# Reading a nanobody interface on a phage connector protein

A glutamine projects from a helix of our target, amid small alanines and threonines, exposed leucines and patches of charge. The target is a phage gp6-like head-tail connector protein from Bacillota, possibly just one domain of it, and the binder is a nanobody. Every structure here is a computed model, and every outcome a prediction drawn from such models.

Target: MIPMPELRTKLRKLLDEQIPAGGSDADTRFLDADIDELLNEATNIYEAAATGWTLKAAMLQRELGQVESYSVGQERYDMRKLQDMVNYALKMAETYSRMAASSMGSVILRIQPPEVL

Starting nanobody: QVKLQESGGGLVQPGGSLRLSCASSVPISEFSLVGWYRQAPGKQRELVAGIISYGIIVYADSVKGRFTISRDDAKNTVFLQMNSLTTEDTAVYYCNALLLVDDEVSSYWGQGTQVTVSS

Here is the predicted structure of the unmutated complex.
Amino acid sequence: MIPMPELRTKLRKLLDEQIPAGGSDADTRFLDADIDELLNEATNIYEAAATGWTLKAAMLQRELGQVESYSVGQERYDMRKLQDMVNYALKMAETYSRMAASSMGSVILRIQPPEVL
Amino acid sequence: QVKLQESGGGLVQPGGSLRLSCASSVPISEFSLVGWYRQAPGKQRELVAGIISYGIIVYADSVKGRFTISRDDAKNTVFLQMNSLTTEDTAVYYCNALLLVDDEVSSYWGQGTQVTVSS
């Protein structure tokens, strides 16, 4: 697909990587150039989203695998949050992969985020 | 118990090629995400390539066009074909697999295989 401002905004929303108010793309996991590459390599926006969520799962898994030392209390809760984020990213990647394979545009599925607290 | 075993690392000259293998004790089709990471001395571990169960493949920008990830389900093995190697590819390469069952993620790492690119 050809990257355009509206497609960048849409893909960032599907990836849950919207630029914060008063911020820039550097405050997200994907620079605008990264978003453009996802769009360029994809045949539809759901394929771009599936690829983006796959990358997010790998980034988050790397953070979890950088093993904070043996933990007590609060550190264990922080590790649980990372595990839930990896779970969510994998589920989102799988969901958008199915939508991309249909190639029909999609039924918007209701996807519940993990309990991140 | 999932076990991952890497092989195929070694010493190679710049411009050379290597093929890494990751043998799994369980079918590759059971994993949600399987792939390769690497860690160079003094650097953080980084993604090299990954493949999800639906066939989406991702690569780090630094390896696109040079590396190819693939899988052989009959052999329970994931491969990384590495071409046009440079000294910046020198690292320990790790196989990793993520299994998602009942909303729980389990992560499995191999022990790593050293790749050294040196003239």

Numbering runs sequentially along each chain, not by an antibody scheme. Mutations are always in the binder, and each mutant is built on the running best, initially the starting design.

## 1. Asn96Asp/Ser107Gly

In CDR3, Asn96 grazes the target's glutamine, Gln61, and Ser107 hydrogen-bonds to it. Where does this mutant stand against the running best?

Far behind in predicted binding, with no reliable pose. Glycine removes the hydrogen-bonding hydroxyl, while aspartate brings a charge that may be hard to bury. Either could be responsible.

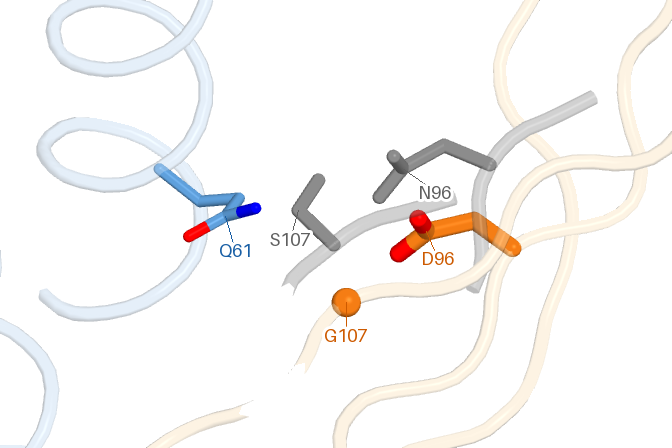
Asn96Asp/Ser107Gly beside the target's Gln61, with old side chains in gray, new ones in orange and target residues in blue. Throughout, dashed lines are the polar contacts of just the one model drawn; a bond that most other predictions lack is treated as absent in the text.

## 2. Ser32Thr/Leu100Arg

Ser32 in CDR1 rests against the target's Leu90, and Leu100 in CDR3 against its Lys91. What happens to complex formation?

It is predicted to be favored, and this mutant becomes the running best. Thr32 keeps the Leu90 contact. Arg100 lies along the target's Asn87, Leu90 and Lys91 and forms a salt bridge with Glu94. Some contacts elsewhere lapse, including binder Trp109 with target Gln61. Arginine's long stem and charged tip plausibly explain the gain, though threonine may contribute.

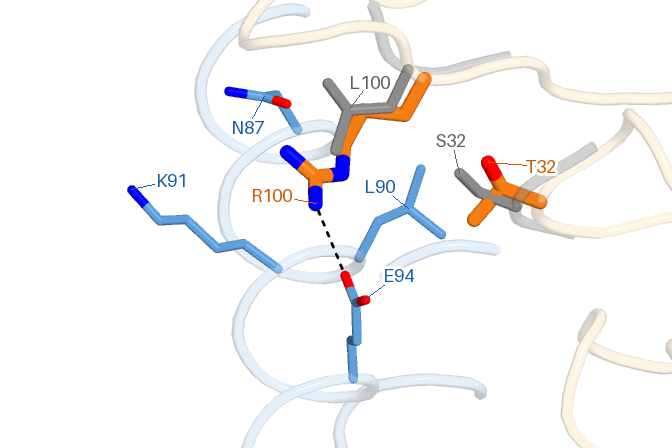
Ser32Thr/Leu100Arg with the target's Asn87, Leu90, Lys91 and Glu94.

## 3. Ile52Tyr/Arg100Phe

Ile52 in CDR2 touches the target's Thr54, and Arg100 pairs with its Glu94. Would two aromatic rings make a better binder or a worse one?

Much worse, by prediction, and no convincing complex emerges. Phenylalanine cannot form the salt bridge, and tyrosine may be too bulky beside the target's helix.

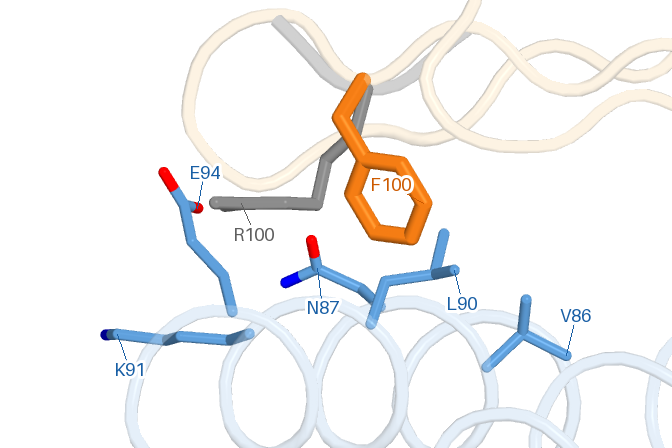
Arg100Phe laid onto the earlier design's pose, near the target's Asn87, Leu90, Lys91 and Glu94.

## 4. Tyr54Asn/Arg100Val

Tyr54 in CDR2 lies against the target's Glu94 and Ser97 and hydrogen-bonds to the backbone of Ala93 and Glu94. Arg100 also holds Glu94. How does this pair compare with the running best?

It is predicted to trail badly, and its placement is uncertain. Both replacements are shorter, so the binder probably gives up its grip around Glu94 from both loops at once.

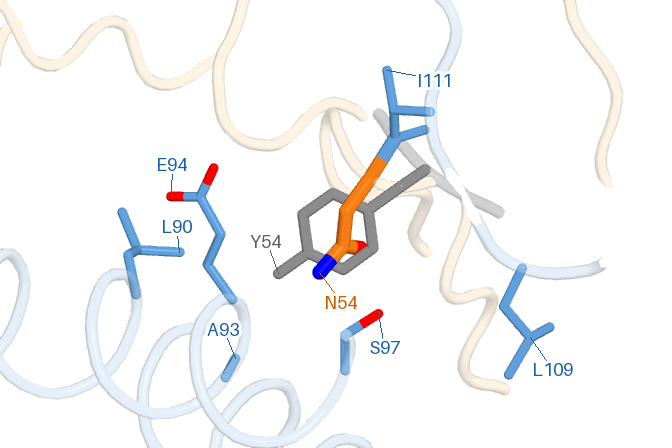
Tyr54Asn near the target's Leu90, Ala93, Glu94 and Ser97.

## 5. Leu98Trp/Arg100Lys

Leu98 in CDR3 meets the target's Gln61, while Arg100 spans Asn87 to Glu94. What should we expect for the complex?

Its formation is predicted to be strongly disfavored. Trp98 reaches the target's Gln61, Val86 and Leu90, but the pose shifts and Lys100 finds no lasting partner. The binder's Leu33 and Tyr37 lose the target's Ala58, and Tyr54 no longer rests on Glu94. The large ring may push the binder out of place, or lysine may be a poor substitute for arginine despite sharing its charge.

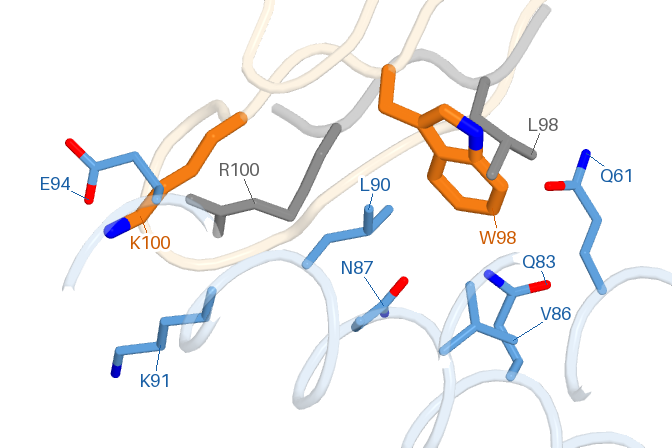
Leu98Trp/Arg100Lys with the target's Gln61, Val86, Asn87, Leu90, Lys91 and Glu94.

## 6. Thr32Ala/Asp103Gln

Thr32 touches the target's Leu90, and Asp103 in CDR3 only brushes Asn87 and Lys91. Do these mutations help or hurt?

They hurt predicted binding severely. Yet Ala32 still meets Leu90, Gln103 makes a backbone hydrogen bond with Asn87, and the binder's Leu98 and Val105 gain Leu90. Binder Ile56 does lose target Thr54, but the contacts do not explain so large a drop.

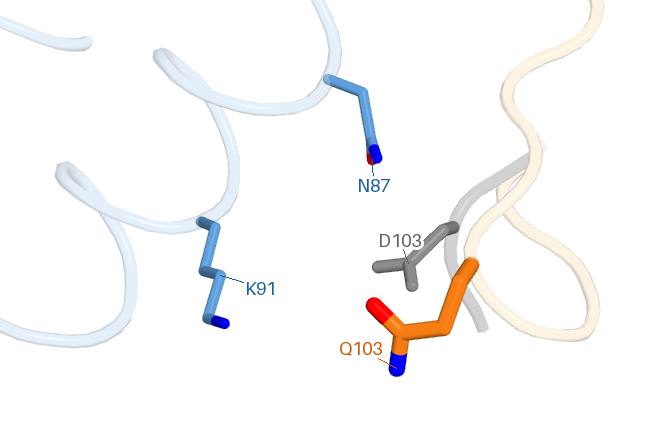
Asp103Gln beside the target's Asn87 and Lys91.

## 7. Tyr54Lys/Val105Tyr

Tyr54 sits against the target's Glu94 and Ser97, and Val105 in CDR3 against Asn87. Where would you place this mutant?

The prediction puts it far below the running best, without a trustworthy pose. Lysine might seem a good partner for Glu94, but it lacks tyrosine's flat packing surface. A ring at 105 may also crowd the target.

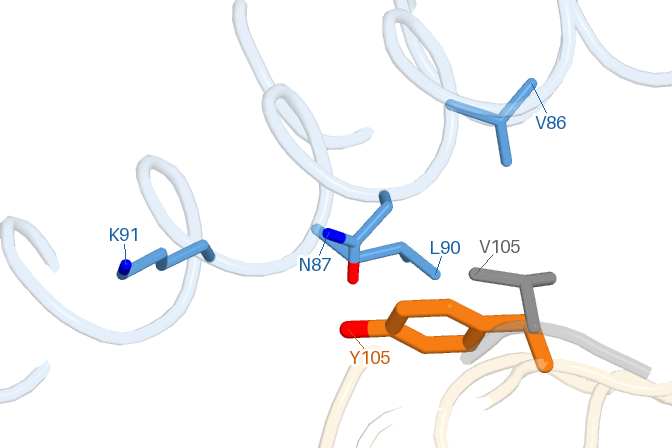
Val105Tyr laid onto the earlier design's pose, near the target's Val86, Asn87, Leu90 and Lys91.

## 8. Leu33Val/Val58Ser

Leu33 in CDR1 nestles against the target's Ala57, Ala58 and Leu90. Val58 in CDR2 covers Thr54 and Leu55. How does complex formation respond?

It is predicted to suffer greatly, and the binder finds no definite position. Both mutations remove nonpolar surface. The target's short alanines offer little reach of their own, so the binder probably has to fill that space.

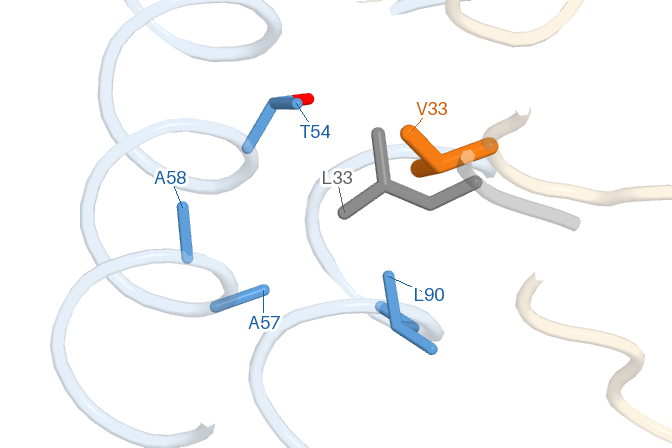
Leu33Val with the target's Thr54, Ala57, Ala58 and Leu90.

## 9. Leu33Phe/Asp103Gly

Leu33 fills the space by the target's Ala57, Ala58 and Leu90, while Asp103 skims Asn87 and Lys91. Is the binder better or worse with these replacements?

Far worse in the model, which settles on no dependable arrangement. Phenylalanine is hydrophobic but may be the wrong shape here, and glycine could loosen CDR3.

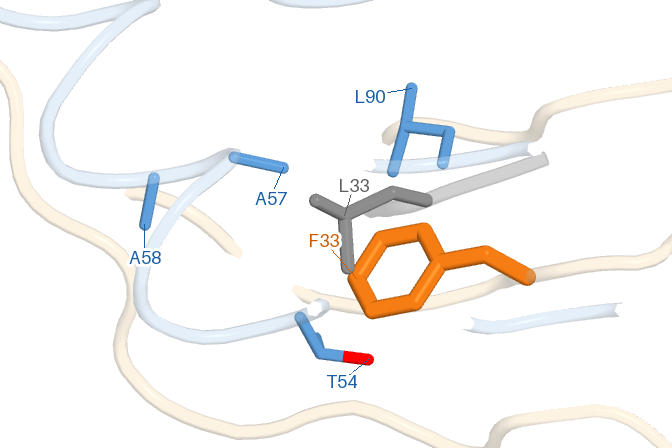
Leu33Phe with the target's Thr54, Ala57, Ala58 and Leu90.

## 10. Val34Met/Asn96Ala

Val34 in CDR1 has no regular contact with the target, and Asn96 just reaches its Gln61. Does this mutant land ahead of the running best, behind it or level?

Ahead in predicted binding, so it takes over. Met34 makes no steady contact either, but Ala96 now sits against Gln61. The backbone of binder Ala97 hydrogen-bonds to that glutamine, and Trp109 touches it again. Binder Leu98 gains target Val86, while Leu33 loses Leu90. A small, neutral residue at 96 may let the loop settle around Gln61, although methionine could be helping from within the fold.

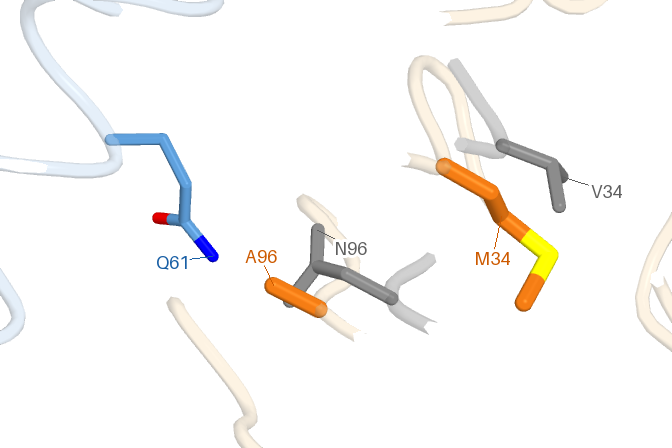
Val34Met/Asn96Ala with the target's Gln61.

## 11. Leu33His/Val58Ala

Leu33 now touches the target's Ala57 and Ala58, and Val58 still covers Thr54 and Leu55. What is your forecast for the complex?

Its formation is predicted to be heavily disfavored, with no credible pose. Histidine brings a polar ring to a nonpolar patch, and alanine covers less than valine. Smaller, larger and more polar residues at 33 have all fared poorly, though always alongside another mutation.

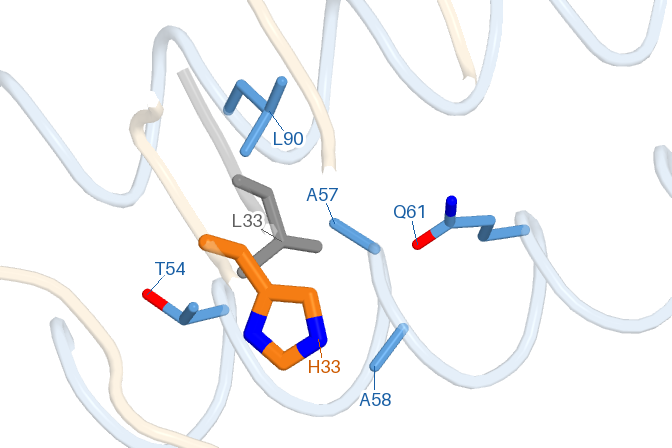
Leu33His among the target's Thr54, Ala57, Ala58, Gln61 and Leu90.

## 12. Phe31Leu/Ile52Gly

Phe31 in CDR1 makes no sustained target contact, and Ile52 leans on the target's Thr54. Would trimming both weaken binding or strengthen it?

It is predicted to strengthen it, giving a new running best. Neither new residue holds the target, but their neighbors gain: Leu33 reaches the target's Thr54 and recovers Leu90, and binder Tyr54 hydrogen-bonds to target Thr54. Removing bulk at 52 may make room for them, which would also fit the poor result with tyrosine there. The share due to Leu31 is unknown.

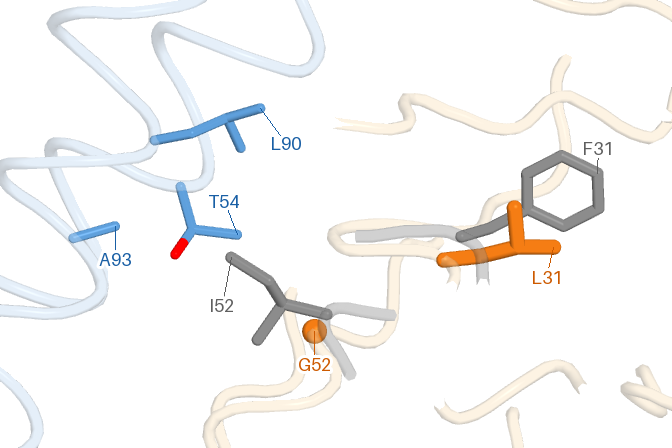
Phe31Leu/Ile52Gly near the target's Thr54, Leu90 and Ala93.

## 13. Ala96Lys/Leu98Met

Ala96 now lightly touches the target's Gln61, and Leu98 sits among Ala57, Gln61, Val86 and Leu90. Where does this mutant fall against the running best?

Far behind, the model predicts, and it cannot be placed with assurance. Lysine, like the earlier aspartate, puts a charge at 96, where it may be poorly accommodated. Flexible methionine may also fit less snugly than branched leucine.

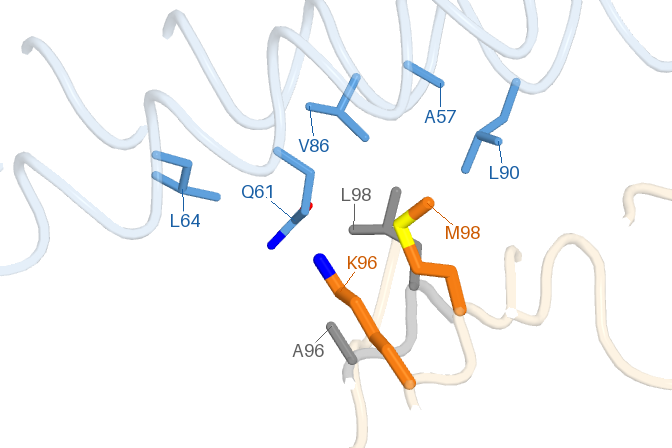
Ala96Lys/Leu98Met with the target's Ala57, Gln61, Val86 and Leu90.

## 14. Asp103Glu/Ser107Pro

Asp103 hardly reaches the target's Asn87, while Ser107 hydrogen-bonds to Gln61. What becomes of complex formation?

It is predicted to be sharply disfavored. The binder adopts a different pose, in which neither new residue keeps hold of the target. Proline, like glycine, has no hydroxyl to offer Gln61, and it may also distort the end of CDR3.

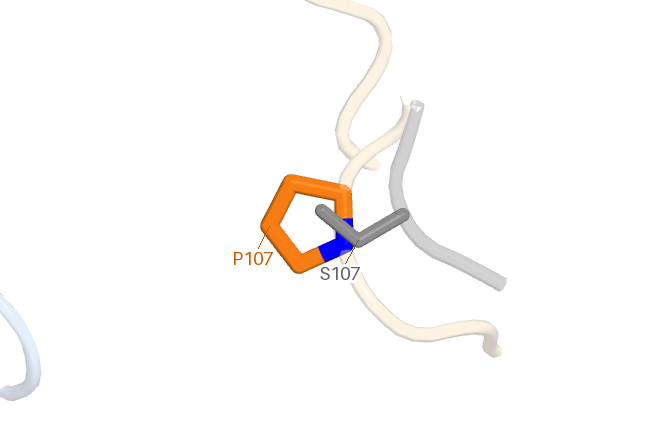
Ser107Pro with the old binder laid onto the new pose, and no target residue close enough to draw.

## 15. Ile56Val/Asp103Glu

Ile56 in CDR2 lies over the target's Ala50, Thr51 and Thr54, and Asp103 sits at the edge of Asn87. Does this pair make the binder better or worse?

Neither: predicted binding is about the same, and the running best stays. Val56 keeps the same partners. Glu103 hydrogen-bonds to Asn87 and forms a salt bridge with the target's Lys91, perhaps too exposed to water to add much. Since glutamate is tolerated here, proline is the likelier cause of the previous mutant's drop.

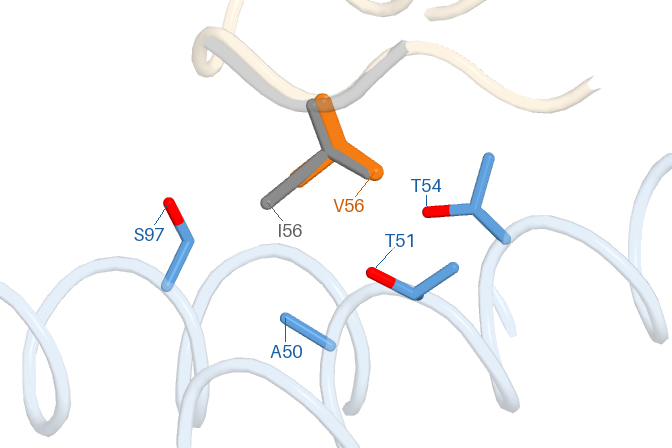
Ile56Val with the target's Ala50, Thr51, Thr54 and Ser97.

## 16. Tyr54Lys/Val58Gln

Binder Tyr54 hydrogen-bonds to the target's Thr54 and Ser97 and lies along Ala93 and Glu94. Val58 covers the target's Thr54 and Leu55. How does this mutant measure up?

Its predicted binding falls far short, and no clear pose forms. Lysine again removes the ring, while glutamine puts a polar group against Leu55. Lost packing at either position could account for the result.

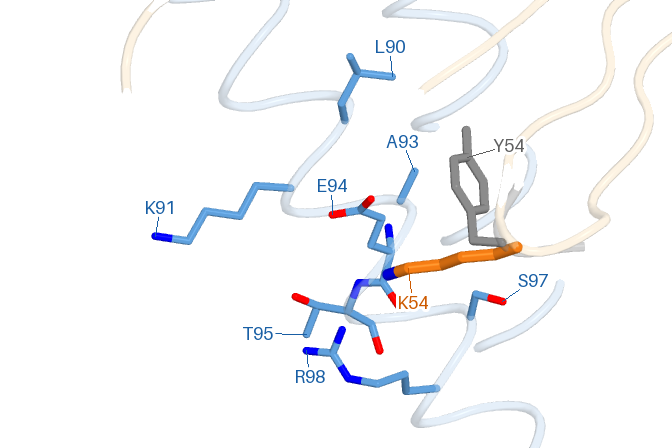
Tyr54Lys laid onto the earlier design's pose, near the target's Ala93, Glu94, Ser97 and Arg98.

## The best design and what the target asks for

The overall best is mutant 12, which carries Phe31Leu/Ser32Thr/Val34Met/Ile52Gly/Asn96Ala/Leu100Arg. It is predicted to bind far better than the starting design, and its interface is modeled with confidence.

Its sequence: QVKLQESGGGLVQPGGSLRLSCASSVPISELTLMGWYRQAPGKQRELVAGIGSYGIIVYADSVKGRFTISRDDAKNTVFLQMNSLTTEDTAVYYCAALLRVDDEVSSYWGQGTQVTVSS

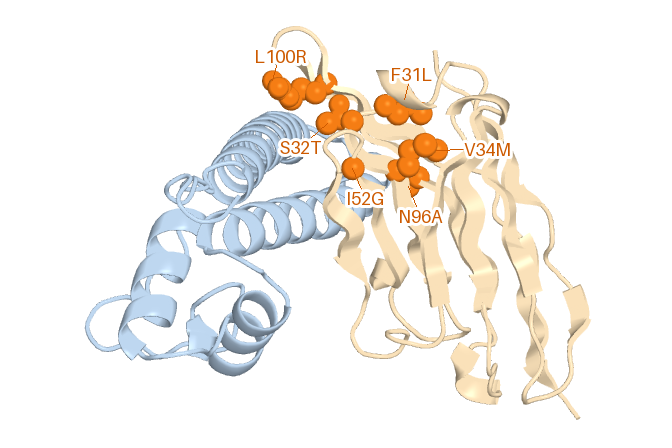
The whole final complex, with the target in pale blue, the binder in pale orange and side chains that differ from the start as orange spheres.

Because the mutations came in pairs, preferences at single positions are inferences. The predictions favor medium-sized aliphatic side chains over the target's helical face: leucine at binder positions 33 and 98 against Ala57 and Leu90, valine at 58 against Thr54 and Leu55, and isoleucine or valine at 56. Thr32 and Val105 complete the packing against the target's Leu90 and Val86, respectively.

Around the target's Gln61, they favor alanine at 96, a backbone hydrogen bond from 97 and serine at 107. Near its Glu94, they favor arginine at 100 and tyrosine at 54, with glycine at 52 apparently leaving room. The binder's framework also contributes, though it was never varied: Tyr37 and Leu47 meet the target's Ala58, and Lys64 pairs with its Glu37 and Glu41.

The predictions argue against charge at 96, large rings at 33, 52, 98 or 105, small or polar residues at 58, and replacing Tyr54, Arg100 or Ser107. They favor a close fit over simply adding contacts.